Client: A leucine near the target's N-terminus stands out, with my antibody meeting both its side chain and its backbone. The target is a KilA-N domain protein from Bacteroides.

Target sequence: MAELRILDFNGTQVSFVVGGRTVLVCVSELSKSLTKAQQPSRWLATKQAKELIRQISQMKRIQVESLVNVRHGGVINGTWMYAEVAVAYAKWLSPEIGKNCSEGIKEVIGVKTSK

Starting Fv: VH: QVQLVQSGAEVKKPGSSVKVSCKASGGSISDFQLSWVRQAPGQGLEWMGWIIASKELVNYAQKFQGRVIITADESSNTAYMELNSLKSEDTAVYYCAKRGEDDDYDGYLSGSYALDIWGQGTMVTVSS VL: DIVLTQTPLSLPVSLGDQASISCRSSQSLVDSKGNSALHWYLQKPGQSPKLLIYKASNRASGVPDRFSGSGSGTDFTLKISRVEAEDLGVYFCSQNLRVSSTTFGAGTKLELK

Folding the sequences together gives this model.
């Protein structure tokens, strides 16, 4: 049983699905107000993204379809990425968006910060 | 026609837990989005969370995050809401309620929807 | 959080009166499909809530046509053209614009003078 969590980062809502220690992030919500060049499909087409996804798939023994999922038939429409992949995309967008994504992942898995 | 029948009233001590059941008939529990809503005596309605069993997905209201567990058992066609660490403020009637089927439902939660079928309610009293 | 403000909180009537209940939202309730995510329920004494109106203006199955809903965006109205004894109880508006943020108005008690 997975849990849907929605967090707010300065007025931008970002959706997370949490199942055990697995976190999926709706990364299209991170980029919805950004340019077409910044959308998930553009990053996913890069050699750097493809190589990263392949490495994570092999290292974690997680199928590529579970790392990146473009869903129209799910409960929230958008591009969903496994946490580690989502952070890489978010950092590619900007350092601030990368930080928000990392903090959101920590929040939904229950990791307390010392701050 | 879908009906929701809930378990009977319960009296609990502070610090304990309660698990309320909601049995569906006239339809499969796995085909519904099912919400839990409570009402303290003389008070308004407060949404607690929902489950979509066919999607294996739950969502909890922030107020109840960490204290509520919503589950479904498809073999018995029954949903459950468990509330832990009970306080006197949790004294309320607890309802299960089913999301209605709308003409424009497309399988996404981006559209509006209403709770069209409600259980009879389960009174939970928390007192020392 | 989206706040729903109902007015009045108590509405004394005589049978046969027209009644009007307002629900105001702190934010627009228009969803991605252009519908207003605003619904009305009636809770009679000792009973669970029953759906009356969904998406601002659509009557639920079995609801008499003396009930009508109107409004869009932030301001919504429920009207009862001729109040009957079975209509007495507490009326709630509800919004579910966002999947994790369902809220209810405080209720309007429709009661005899």
């Amino acid at each position: 049983m997975a849990e849907l969590r929605i967090l707010d980062f300065n007025g931008t809502q970002v959706s997370f699905v949490v199942g055990g220690r697995t976190v999926l992030v709706c990364v299209s919500e991170l980029s919805k107000s950004l340019t077409k060049a910044q959308q998930p499909s553009r990053w996913l087409a890069t050699k750097q993204a493809k190589e990263l996804i392949r490495q994570i798939s092999q290292m974690k023994r997680i199928q590529v379809e579970s790392l990146v999922n473009v869903r129209h038939g799910g409960v929230i429409n958008g591009t969903w990425m496994y946490a580690e992949v989502a952070v890489a995309y978010a950092k590619w967008l900007s350092p601030e968006i990368g930080k928000n994504c990392s903090e959101g992942i920590k929040e939904v898995i229950g990791v307390k910060t010392s701050k | 026609q879908v009906q929701l029948v809930q378990s009977g009233a319960e009296v609990k001590k502070p610090g304990s837990s309660v698990k309320v059941s909601c049995k569906a008939s006239g339809g499969s529990i796995s085909d519904f989005q099912l919400s839990w809503v409570r009402q303290a005596p003389g008070q308004g309605l407060e949404w607690m969370g929902w489950i979509i069993a066919s999607k294996e997905l739950v969502n909890y209201a922030q107020k109840f995050q960490g204290r509520v567990i919503i589950t479904a058992d498809e073999s018995s066609n029954t949903a459950y809401m468990e509330l832990n660490s009970l306080k006197s403020e949790d004294t309320a009637v607890y309802y299960c309620a089913k999301r209605g089927e709308d003409d424009d439902y497309d399988g996404y939660l981006s559209g509006s929807y209403a709770l069209d079928i409600w259980g009879q309610g389960t009174m939970v009293t928390v007192s020392s | 959080d989206i706040v729903l403000t109902q007015t009045p909180l108590s509405l004394p009537v005589s049978l046969g009166d027209q009644a009007s209940i307002s629900c105001r939202s702190s934010q627009s309730l228009v969803d991605s499909k252009g519908n207003s995510a605003l619904h009305w329920y009636l809770q009679k004494p000792g009973q669970s809530p029953k759906l009356l109106i969904y998406k601002a203006s659509n009557r639920a199955s079995g609801v008499p046509d003396r009930f009508s809903g109107s409004g869009s965006g932030t301001d919504f109205t429920l009207k009862i053209s001729r109040v009957e004894a079975e209509d007495l109880g507490v009326y709630f508006c509800s919004q579910n614009l966002r999947v994790s943020s369902t809220t209810f108005g405080a209720g309007t008690k429709l009661e005899l003078k």

Consultant: That is target L4, numbering sequentially along each chain rather than by an antibody scheme. Every structure here is computed, and every outcome comes from comparing predicted interfaces, not from measurement. Initially, heavy-chain E56 and V58 in CDR-H2 form backbone hydrogen bonds with the target's first strand, while CDR-H3 rests on the loop around target V75.

Client: What happens with heavy-chain E56->V, N59->Y, G107->Y and L109->V?

Consultant: The set is predicted to be neutral, so the start remains the current lead. V56 keeps the backbone bond to target A2. Y59 trades a hydrogen bond for packing against target L4 and I6, perhaps offsetting the bonds lost between position 109 and target V75 and between light-chain R98 and target Q13.

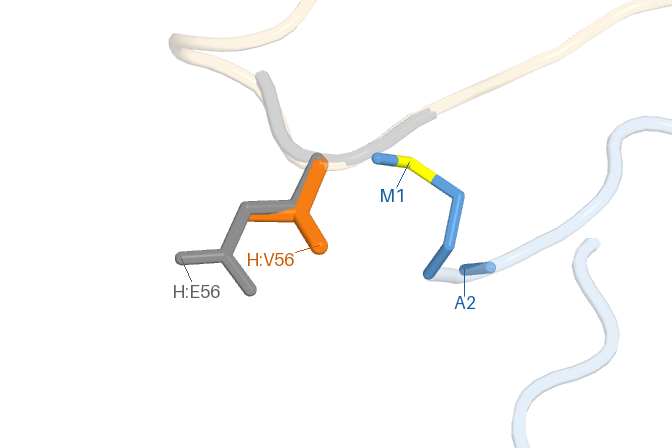
Heavy-chain E56->V beside target M1 and A2, with the old side chain gray, the new one orange and the target blue. Here and below, any dashes link polar atoms that lie close in one sampled model; the text follows the consensus of the predictions, so the two can differ.

Client: And heavy-chain Y108->R with L109->N?

Consultant: This pair is predicted to be beneficial and is carried forward. The old residues lay against target V75, I76 and N77; their polar replacements only graze that loop. Heavy-chain W50 and light-chain V99 now reach target V75, so loosening CDR-H3 may let that valine settle among other hydrophobic groups.

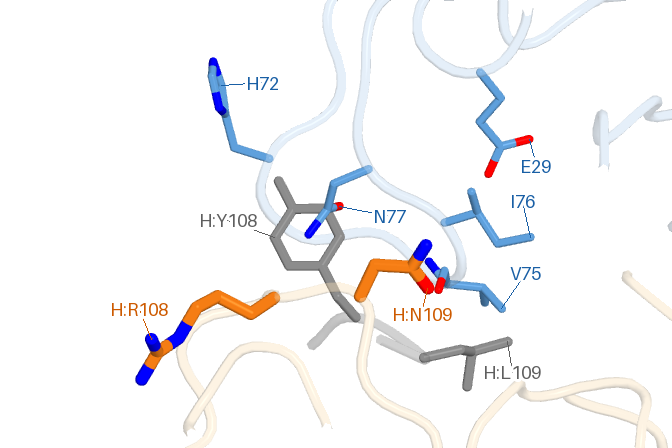
Heavy-chain Y108->R and L109->N near target H72, V75, I76 and N77, with the old binder overlaid on the new pose.

Client: How about heavy-chain L57->D, N59->D, Y105->E and G107->T?

Consultant: They are predicted to be strongly deleterious, and no reliable complex emerges. In the current lead, L57 nestles against target A2, L4, V17 and V75. Burying a carboxylate in that nonpolar patch is probably costly, though the other mutations may contribute.

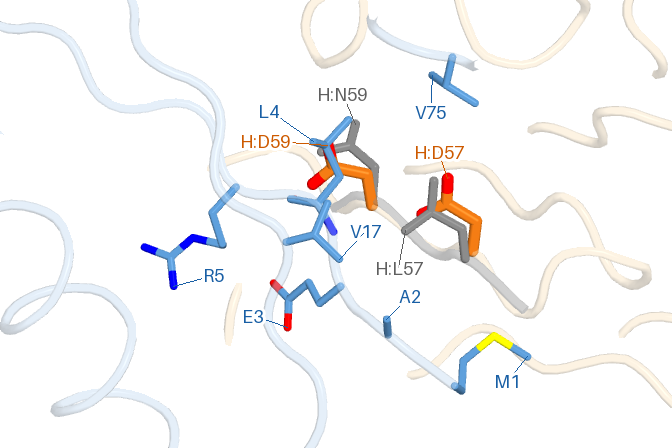
Heavy-chain L57->D and N59->D, overlaid on the earlier pose, near target A2, L4, V17 and V75.

Client: What of heavy-chain Y105->A and G107->D, with light-chain R98->I and S100->L?

Consultant: This trial is predicted to be strongly deleterious. L100 reaches target L4 and I76 as well as I6, but the antibody shifts, I98 only brushes target Q13, and light-chain V99 leaves target V75 and I76. The larger leucine may gain its packing at its neighbor's expense.

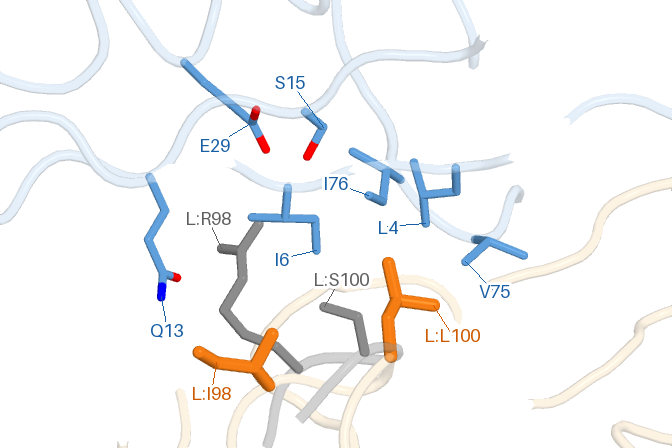
Light-chain S100->L and R98->I near target L4, I6, Q13 and I76.

Client: Take heavy-chain K55->T, G107->T and N109->W, plus light-chain R98->N.

Consultant: The effect is predicted to be strongly deleterious, with the antibody's placement uncertain. K55 lay against target V75, and R98 against target Q13. Shorter residues may fail to reach them, and tryptophan could crowd the target loop.

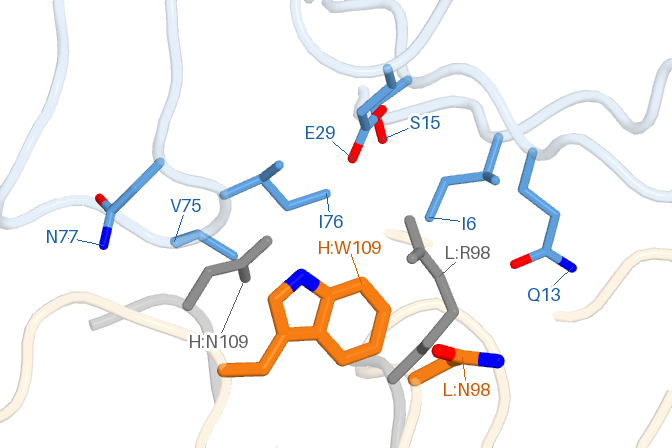
Heavy-chain N109->W and light-chain R98->N, overlaid on the earlier pose, near target Q13, V75 and N77.

Client: And heavy-chain E56->Y with light-chain S100->N?

Consultant: Together they are predicted to be strongly deleterious. E56 touched target M1 and bonded to A2, while S100 touched target I6. Without a dependable model of the variant, the contacts cannot say which change matters.

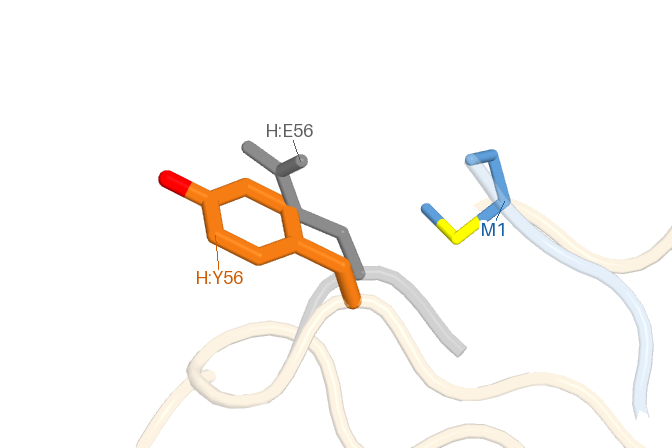
Heavy-chain E56->Y, overlaid on the earlier pose, beside target M1.

Client: What do heavy-chain G107->D and light-chain V99->I do?

Consultant: They are predicted to be neutral, so the current lead stands. Position 107 has no lasting target contact either way. Isoleucine keeps the hydrophobic contact with target V75 but loses I76, apparently a tolerable change.

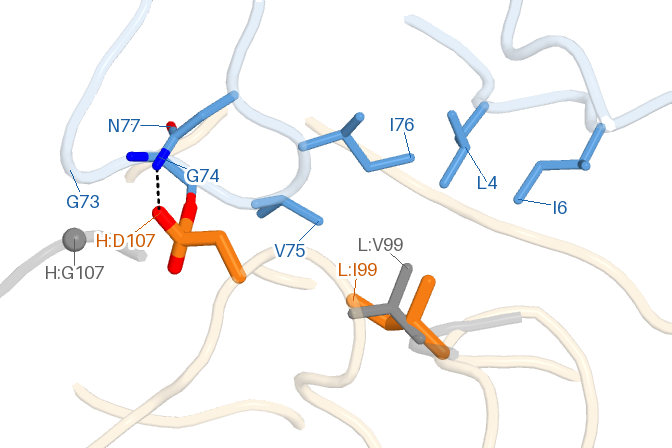
Light-chain V99->I and heavy-chain G107->D near target L4, I6, V75 and I76.

Client: How does heavy-chain Y105->R fare with light-chain S100->D?

Consultant: The combination is predicted to be beneficial and becomes the current lead. Position 105 still has no stable contact, and D100 touches target I6 as serine did. Light-chain R98 gains a salt bridge to target D8. That charge pairing may help, but neither mutation can be credited alone.

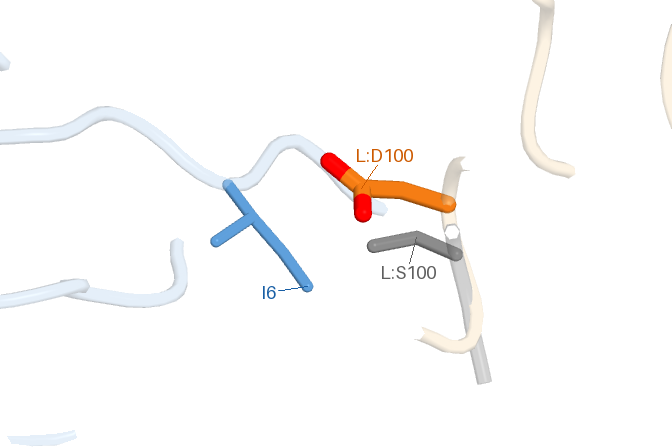
Light-chain S100->D beside target I6.

Client: Consider heavy-chain L57->P, V58->I and N59->V, with light-chain R98->K.

Consultant: These are predicted to be strongly deleterious, leaving no trustworthy arrangement. V58 paired with the backbone of target A2 and L4, and a neighboring proline could distort that pairing while removing leucine's packing. Valine at 59 also lacks a side chain able to hydrogen-bond to target L4.

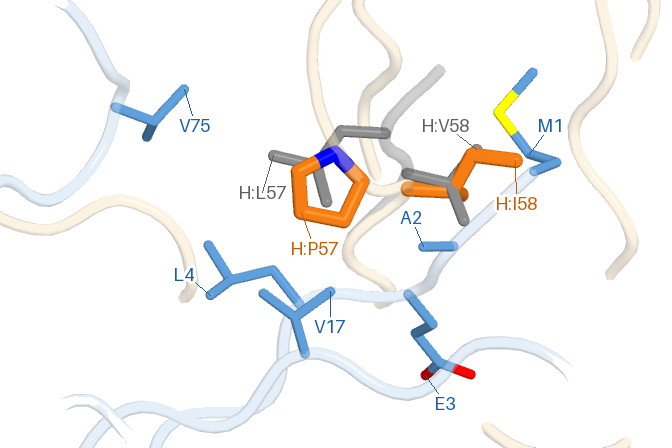
Heavy-chain L57->P and V58->I, overlaid on the earlier pose, near target M1, A2, E3 and L4.

Client: What about heavy-chain I51->V, L57->G and N109->S, plus light-chain R98->N?

Consultant: That set is also predicted to be strongly deleterious, and the complex is unresolved. Glycine offers no side chain to the patch around target L4 and V17, and asparagine cannot make the salt bridge to target D8. Either loss could contribute.

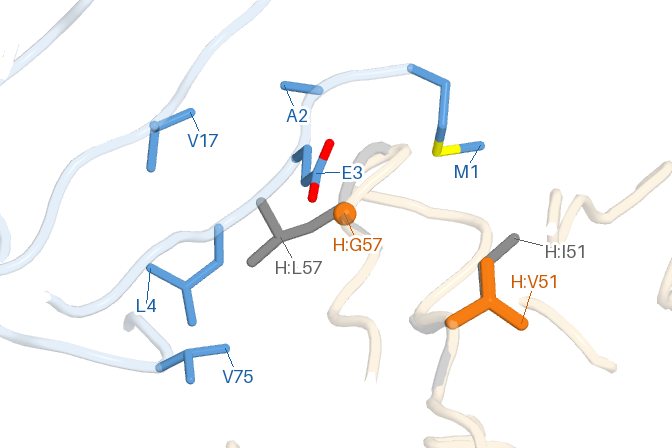
Heavy-chain L57->G and I51->V, overlaid on the earlier pose, near target M1, L4, V17 and V75.

Client: And heavy-chain E56->I with G107->H?

Consultant: The pair is predicted to be strongly deleterious, with no convincing placement. E56 bonded to target A2 through its backbone, and G107 skimmed target N77. Since valine at 56 and tyrosine at 107 appeared in a neutral trial, neither lost charge nor added bulk readily explains this.

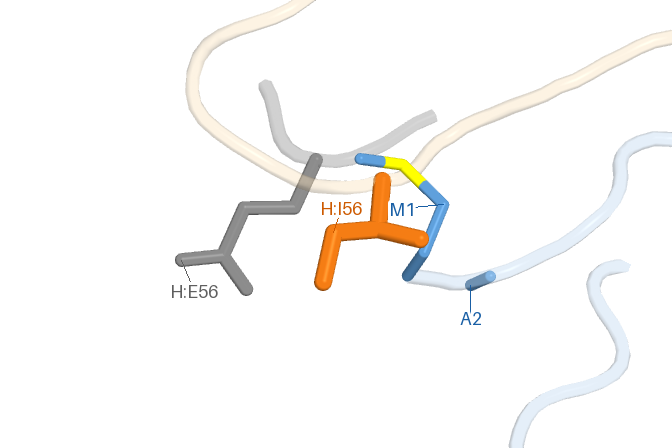
Heavy-chain E56->I, overlaid on the earlier pose, beside target M1 and A2.

Client: What follows from heavy-chain I51->F and light-chain D100->E?

Consultant: They are predicted to be deleterious, so the current lead stays. Both larger residues keep their partners, target M1 and I6 respectively, but light-chain R98 loses its salt bridge to target D8. The extra size may disturb the local fit.

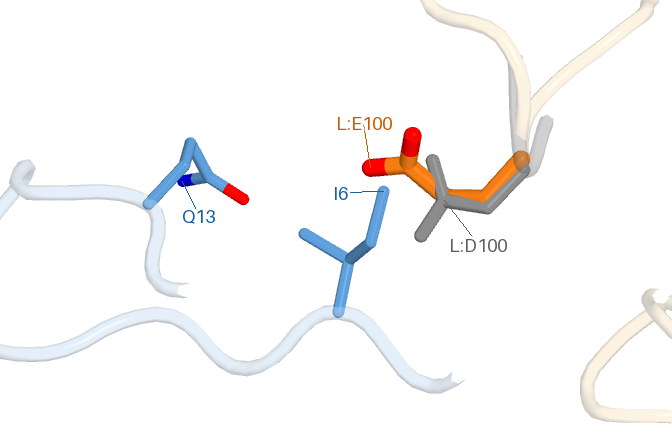
Light-chain D100->E near target I6 and Q13.

Client: How about heavy-chain I51->V and G107->D, with light-chain S32->K and V99->I?

Consultant: This set is predicted to be beneficial, and all of it enters the current lead. V51 still touches target M1, although heavy-chain E56 no longer does. I99 only grazes target L4, I6 and V75, where valine rested on V75 and I76. D107 and K32 have no persistent partners, so the contacts do not explain the gain.

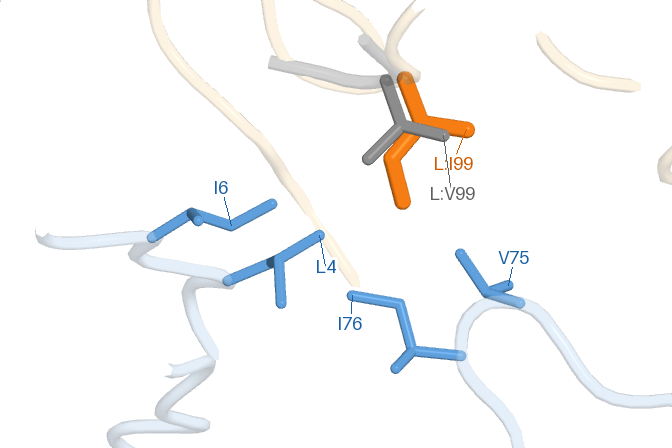
Light-chain V99->I near target L4, I6, V75 and I76.

Client: And heavy-chain W50->L and N109->Y, with light-chain R98->N and I99->L?

Consultant: The change is predicted to be strongly deleterious, yielding no reliable structure of the complex. W50 lay against target L4, and R98 against target Q13. Leucine may not replace the broad aromatic face, and tyrosine could crowd the target loop, but no cause is isolated.

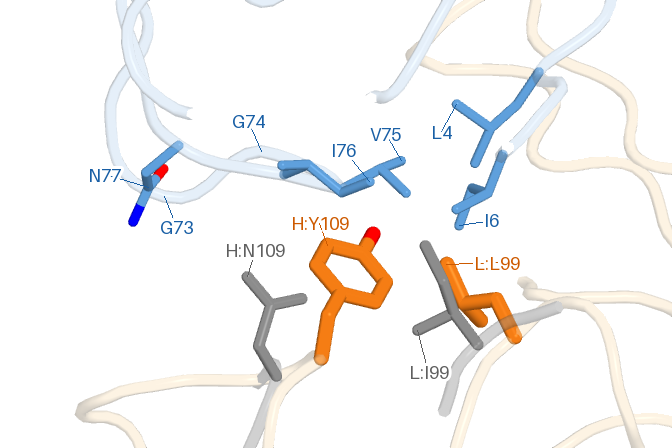
Heavy-chain N109->Y and light-chain I99->L near target L4, I6, V75 and N77.

Client: Which design comes out best overall?

Consultant: The one carrying heavy-chain I51->V, Y105->R, G107->D, Y108->R and L109->N, with light-chain S32->K, V99->I and S100->D. It is predicted to be far better than the start, and its interface is modelled with confidence.

Final sequence: VH: QVQLVQSGAEVKKPGSSVKVSCKASGGSISDFQLSWVRQAPGQGLEWMGWVIASKELVNYAQKFQGRVIITADESSNTAYMELNSLKSEDTAVYYCAKRGEDDDRDDRNSGSYALDIWGQGTMVTVSS VL: DIVLTQTPLSLPVSLGDQASISCRSSQSLVDKKGNSALHWYLQKPGQSPKLLIYKASNRASGVPDRFSGSGSGTDFTLKISRVEAEDLGVYFCSQNLRIDSTTFGAGTKLELK

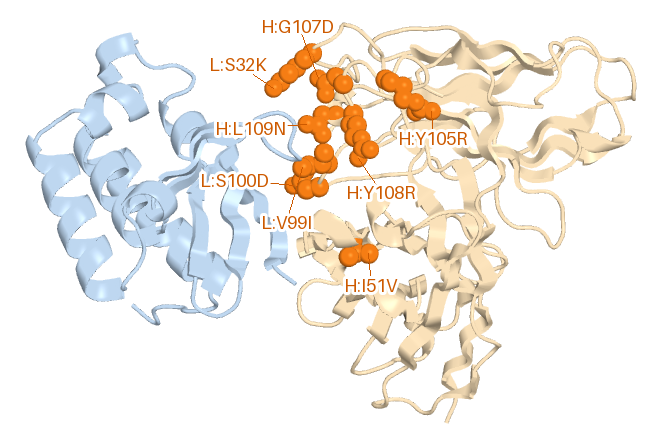
The whole final complex, with the target pale blue, the binder pale orange and side chains that differ from the start as orange spheres.

Client: So what does this target want from a binder?

Consultant: The predictions favor an intact CDR-H2 edge, with heavy-chain E56 and V58 pairing with the backbone of target A2 and L4, and N59 adding a hydrogen bond. Around it they favor hydrophobic heavy-chain residues: tryptophan at 50 against target L4, a modest aliphatic at 51 against M1, and leucine at 57 against A2, L4, V17 and V75. Heavy-chain K55 also meets target V75, while framework Y60 and Q65 hold target E3.

On the light chain, they favor arginine at 98 beside target Q13, although its salt bridge is absent from the final model, and aspartate or serine at 100 beside target I6. At heavy-chain 108 and 109, they favor polar residues that stay largely off the target loop.

They argue against putting aspartate, proline or glycine at heavy-chain 57, replacing light-chain R98, or lengthening light-chain D100. Each warning is an inference from mutations made in combination.